The target is methionyl-tRNA formyltransferase from Pseudomonas, possibly a single domain of it.

Target sequence: MVYKQIIPAQDWYFVHPSAREGGDPVAYQLVCWAVREADGKDEIVGLIAPGLSDGKGITTVPPVQGRYLHREQLTEAELKVVSKR

Starting nanobody, numbered sequentially rather than by an antibody scheme: QVQLVESGGGLVQAGDSLRLSCAASGRNFSFINMGWFRQALGKEREFVAVILLGDAFRYYTDSVKGRFTISRDNAKNTVYLQMNSLKPEDTAVYYCARFRSISSMRLDSEANVDYWGQGTQVTVSS

Every structure and outcome here is a computer prediction, and none has been measured in the lab.

The first round applies S101D/S104Q to the binder's CDR3. The starting design has no reliable placement on the target, so neither serine has known contacts. The variant performs on a par with the start in silico. Its placement is just as uncertain, and the start remains the running best.

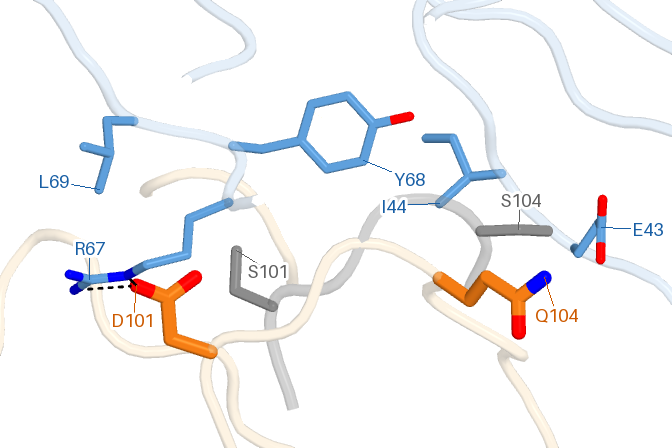
S101D/S104Q near target Glu43, Arg67 and Tyr68, with old side chains in gray, new ones in orange and target residues in blue. In every panel, a dashed line is a polar contact in that particular model; the text follows the consensus of the predictions, so the two can differ.

The next round pairs F57W in CDR2 with S103T in CDR3, again at positions with no established partners. In silico, little changes. The larger ring and added methyl group leave the binder without a defined site, and both replacements are dropped.

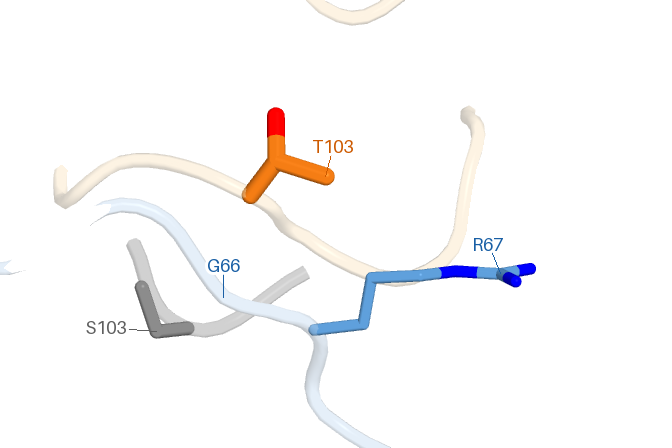
S103T near target Gly66 and Arg67, with the old binder laid onto the new pose.

L53F replaces a CDR2 leucine whose contacts are likewise unknown. This design outperforms the start in silico and becomes the running best. The binder now has a credible placement, with its Phe53 against target Trp12, Trp33, Ile44 and Tyr68. These strand residues form a largely aromatic patch, which a broad, flat ring probably fills better than leucine does.

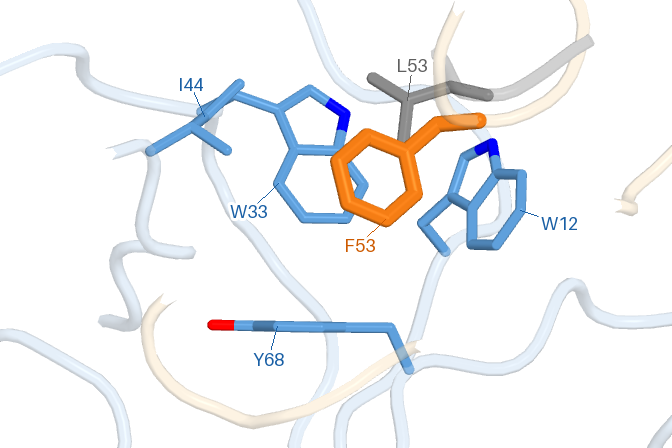
L53F with target Trp12, Trp33, Ile44 and Tyr68.

Next comes F31Y/S103I. In CDR1, Phe31 rests against target Trp12, His70, Glu72 and Gln73, while Ser103 contacts target Phe14 and hydrogen-bonds through its backbone to target Tyr68. The pair matches the running best in silico and is not kept. Tyr31 retains the ring's contacts and adds a hydrogen bond to Glu72, but Ile103 only grazes Tyr68. Binder Asp108 gains a salt bridge to target Lys41, while binder Tyr59 loses its hydrogen bond to target Asp42. Gains and losses may cancel.

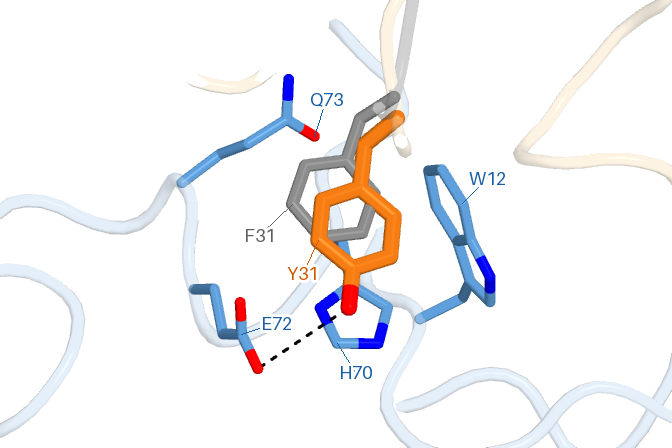
F31Y with target Trp12, His70, Glu72 and Gln73.

F57Y adds a hydroxyl to the CDR2 ring that lies on target Ile7, Val35 and Ile44. The in silico result is level with the running best, so Phe57 stays. Tyrosine keeps all three contacts and also reaches target Gln5, and binder Ser101 gains a backbone hydrogen bond with target Tyr68. The shared ring seems to be what suits this aliphatic surface.

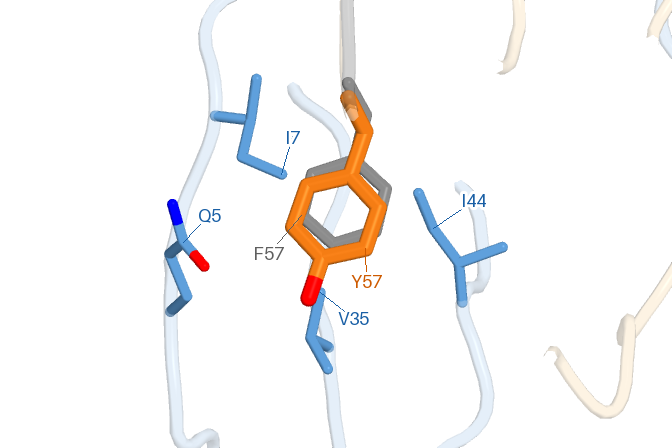
F57Y with target Gln5, Ile7, Val35 and Ile44.

In the S104D round, the serine being replaced hydrogen-bonds to target Glu43. The variant neither outperforms nor underperforms in silico and is set aside. Asp104 puts a negative charge beside Glu43, while binder Ser101 gains contact and a backbone hydrogen bond with target Tyr68. The serine's bond may be worth little, or those gains may offset the repulsion.

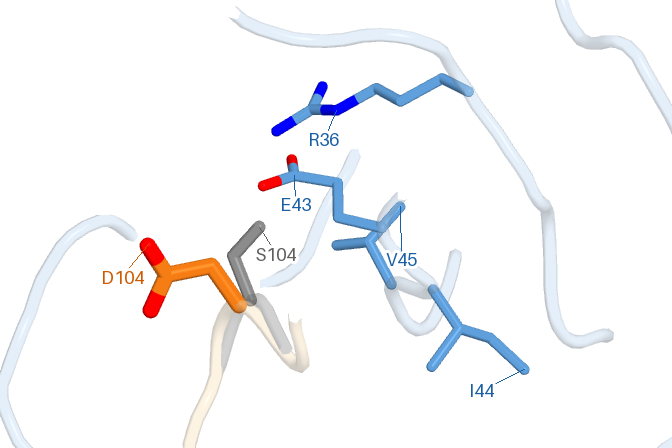
S104D with target Arg36, Glu43, Ile44 and Val45.

S104V changes the same serine, with its hydrogen bond to target Glu43. Valine outperforms it in silico, and the running best now carries L53F/S104V. Val104 sits against target Glu43 and Val45. Glutamate has a nonpolar stem beneath its charged tip, and covering this part of the strand plausibly offers more than an exposed hydrogen bond, for which water competes.

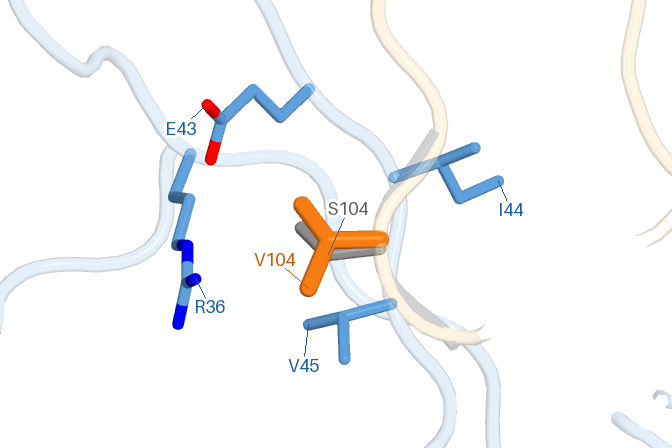
S104V with target Arg36, Glu43, Ile44 and Val45.

G54M gives a side chain to the CDR2 glycine that brushes target Trp12. In silico it underperforms the running best by a wide margin and is discarded. Met54 finds no lasting partner, and neighbouring Phe53 loses target Ile44 and Tyr68, although binder Met105 gains target Trp33 and Ile44. Glycine allows backbone angles that other residues resist, so the loop may need it to seat Phe53.

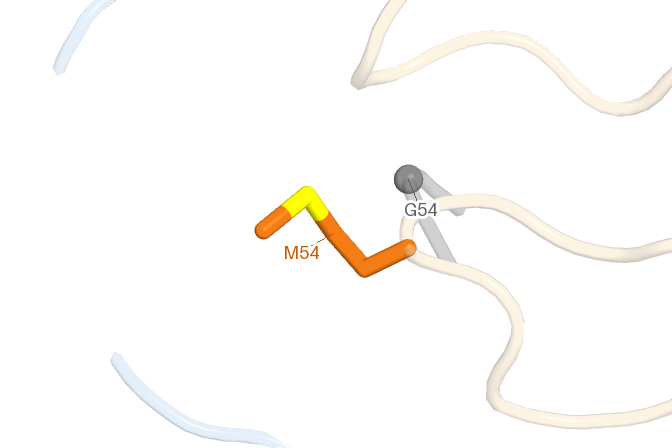
G54M, with no target residue close enough to be drawn.

The following round makes S103N/L107H in CDR3. Ser103 touches target Phe14 and Tyr68, and Leu107 lies along target Asp42, Glu43 and Ile44, sharing a backbone hydrogen bond with Asp42. Performance in silico is about unchanged, and neither replacement is kept. Asn103 preserves the serine's contacts and adds a hydrogen bond to the backbone of target Val64, whereas His107 keeps only a faint contact with Asp42. Binder Tyr59 shifts from Asp42 to Ile44. One replacement may be compensating for the other.

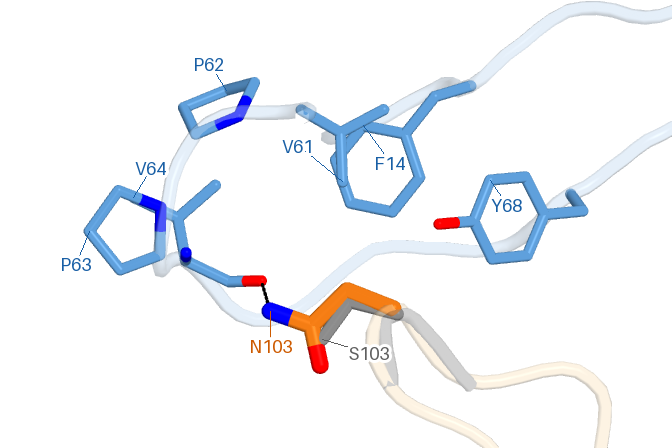
S103N with target Phe14, Val64 and Tyr68.

V104I lengthens the side chain resting on target Glu43 and Val45. The two designs tie in silico, so valine stays. Ile104 contacts Glu43 alone, which suggests that nonpolar character here matters more than reaching Val45.

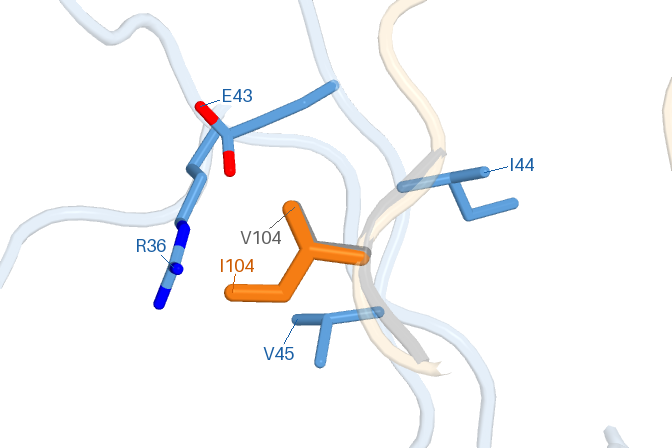
V104I with target Arg36, Glu43, Ile44 and Val45.

F53I/S103W alters both the ring on target Trp12, Trp33, Ile44 and Tyr68 and the serine beside target Phe14 and Tyr68. The combination underperforms heavily in silico and is dropped. Ile53 reaches only the two tryptophans. Trp103 keeps the serine's contacts and adds target Pro63, but binder Val104 loses target Val45 and binder Leu107 loses target Glu43. Losing the ring at 53 fits the earlier preference for phenylalanine over leucine, though tryptophan's bulk could also be responsible.

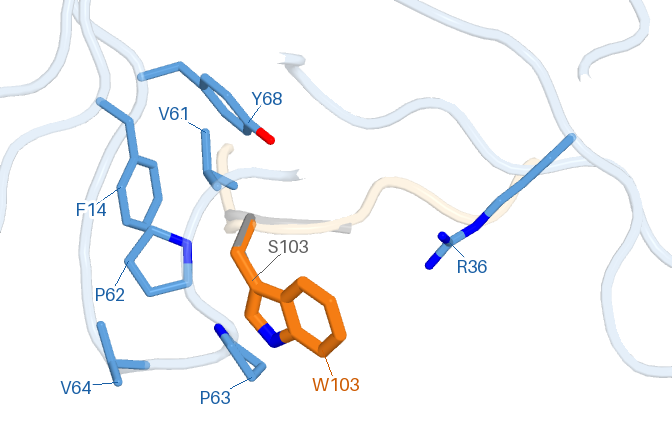
S103W with target Phe14, Pro63 and Tyr68.

V104P returns to the valine against target Glu43 and Val45. Proline holds even with it in silico and is not adopted. Like isoleucine, Pro104 touches only Glu43, and the bonding of binder Ser101 and Ser103 to target Tyr68 rearranges. Three differently shaped nonpolar residues fare alike here, so an exact fit appears unnecessary.

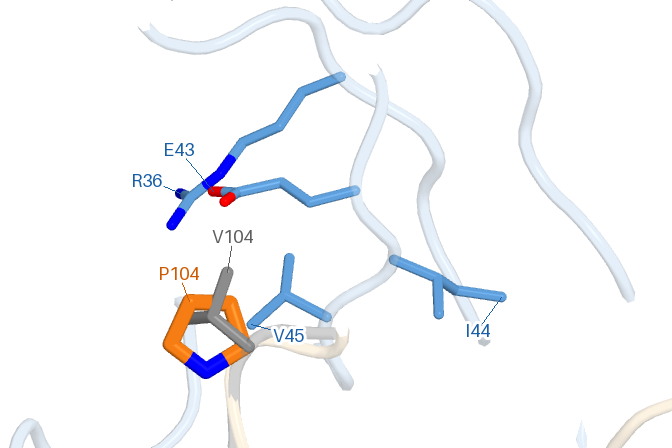
V104P with target Arg36, Glu43, Ile44 and Val45.

The N28F/I102P round replaces a CDR1 asparagine with no persistent target contact and a CDR3 isoleucine that skims target Gly66 and Tyr68. Together they outperform the running best in silico, and both are carried forward. Phe28 meets Gln73 in a target helix. Pro102 remains marginal to the interface, but adjacent Ser101 gains contact and a backbone-to-backbone hydrogen bond with Tyr68. The ring may extend the interface and the proline may stiffen the loop, but their contributions cannot be separated.

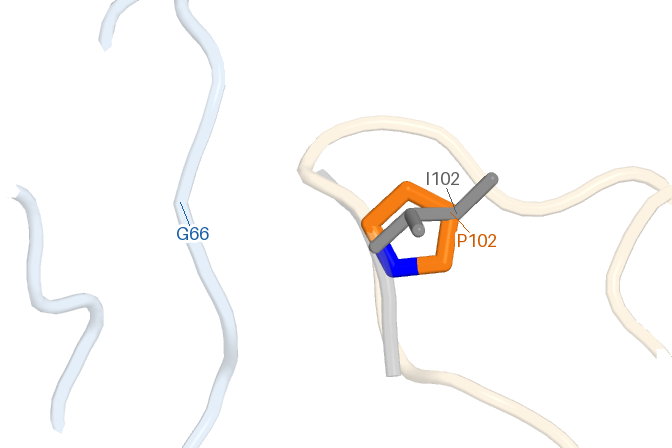
I102P near target Gly66.

P102G then replaces that proline, which only lightly touches target Gly66 and Tyr68. The variant falls far behind, underperforming the running best in silico, and Pro102 stays. Glycine makes the same faint contacts, but binder Ser101 loses its backbone pairing with Tyr68 and binder Val104 loses target Val45, while binder Arg106 gains a salt bridge to target Asp39. Proline and isoleucine both restrict the backbone more than glycine does, so excess flexibility is a likely cause.

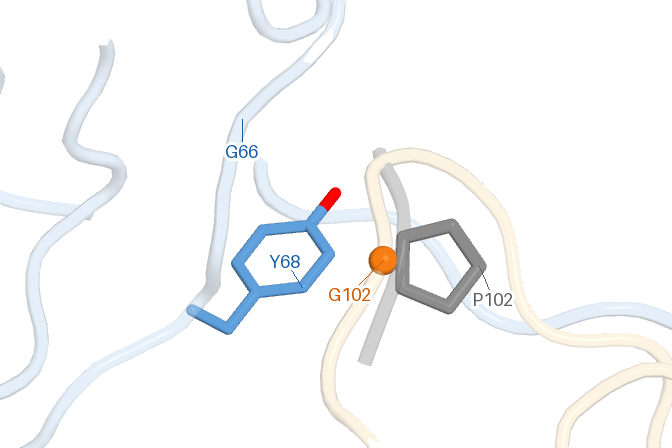
P102G with target Gly66 and Tyr68.

S30R/F57Y combines a CDR1 position that has no regular partner with the ring on target Ile7, Val35 and Ile44. No clear difference emerges in silico, and the running best stands. Arg30 stays unengaged, and Tyr57 loses Ile44, which binder Leu52 and Met105 now contact. The neighbours may make up for that loss.

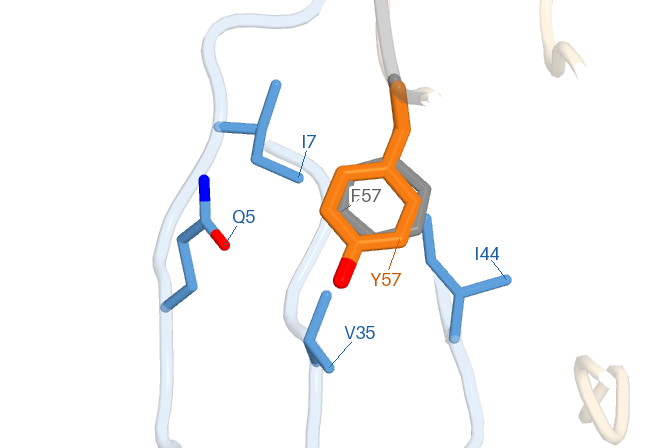
F57Y with target Gln5, Ile7, Val35 and Ile44.

The next replacements are L52V/S101L. Leu52 in CDR2 just reaches target Ile44, while Ser101 lies against target Tyr68 and hydrogen-bonds to its backbone through both main chain and side chain. This design underperforms sharply in silico and is not kept. Val52 has no stable target contact, and Leu101 touches Tyr68 without either hydrogen bond. Losing those bonds is a plausible cause, since leucine has no hydroxyl, but the shorter residue at 52 may share the blame.

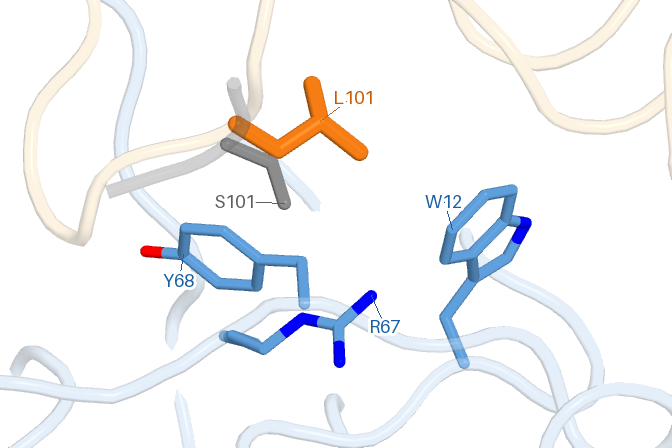
S101L with target Trp12, Arg67 and Tyr68.

S30R is now made alone, at the serine that has no consistent target contact. It keeps pace with the running best in silico and is left out. This time Arg30 forms a salt bridge with target Glu72. Exposed charge pairs often add little, because water already stabilizes both partners.

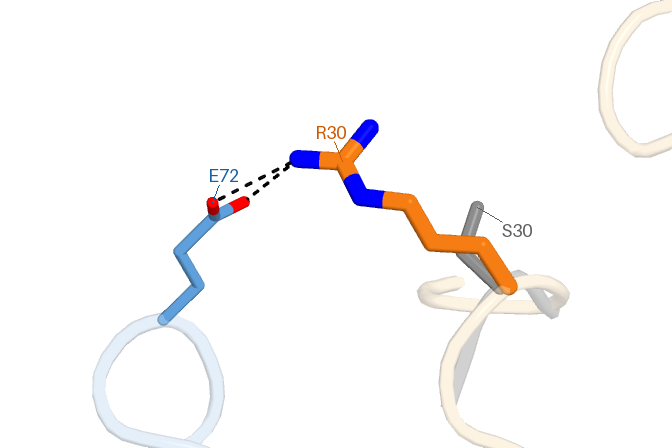
S30R with target Glu72.

S103D replaces the serine that contacts target Phe14 and bonds through its backbone to target Tyr68. In silico the outcome is essentially the same, so serine stays. Asp103 preserves both interactions, as expected if the position works largely through its main chain.

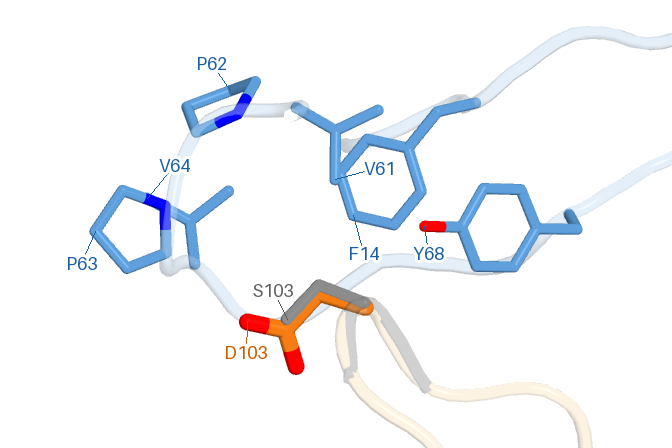
S103D with target Phe14, Pro63, Val64 and Tyr68.

The overall best design carries N28F/L53F/I102P/S104V. It far outperforms the start in silico, and its interface is predicted with confidence.

Final sequence: QVQLVESGGGLVQAGDSLRLSCAASGRFFSFINMGWFRQALGKEREFVAVILFGDAFRYYTDSVKGRFTISRDNAKNTVYLQMNSLKPEDTAVYYCARFRSPSVMRLDSEANVDYWGQGTQVTVSS

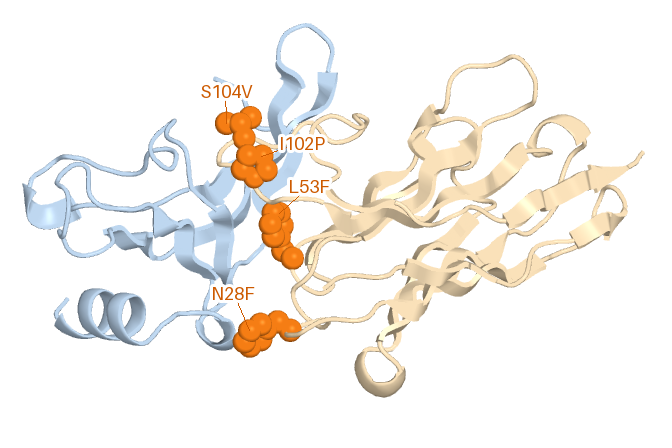
The final complex, with the target in pale blue, the binder in pale orange and the side chains that differ from the start as orange spheres.

The predictions favor a binder that covers this target's nonpolar strand surface with aromatic rings. Binder Phe53, on target Trp12, Trp33, Ile44 and Tyr68, has the clearest support. Around it, binder position 57 covers target Ile7, Val35 and Ile44, and binder position 31 covers target Trp12, His70, Glu72 and Gln73, with phenylalanine or tyrosine tolerated at either. Binder Phe28 extends the contact at target Gln73, though its benefit is seen only alongside Pro102.

In CDR3, the predictions favor backbone pairing with the target's strands: binder Ser101 and Ser103 bond to target Tyr68, binder Met105 to target Ile44, and binder Leu107 to target Asp42. They also favor a constrained residue at 102 and a nonpolar one at 104 against target Glu43, whether valine, isoleucine or proline. Position 103 accepts small polar side chains.

The changes to avoid are methionine in place of binder Gly54 and glycine at 102, along with the pairs F53I/S103W and L52V/S101L. Extra hydrogen bonds or salt bridges to target Glu72 and Lys41 bring no clear predicted gain in the designs that form them.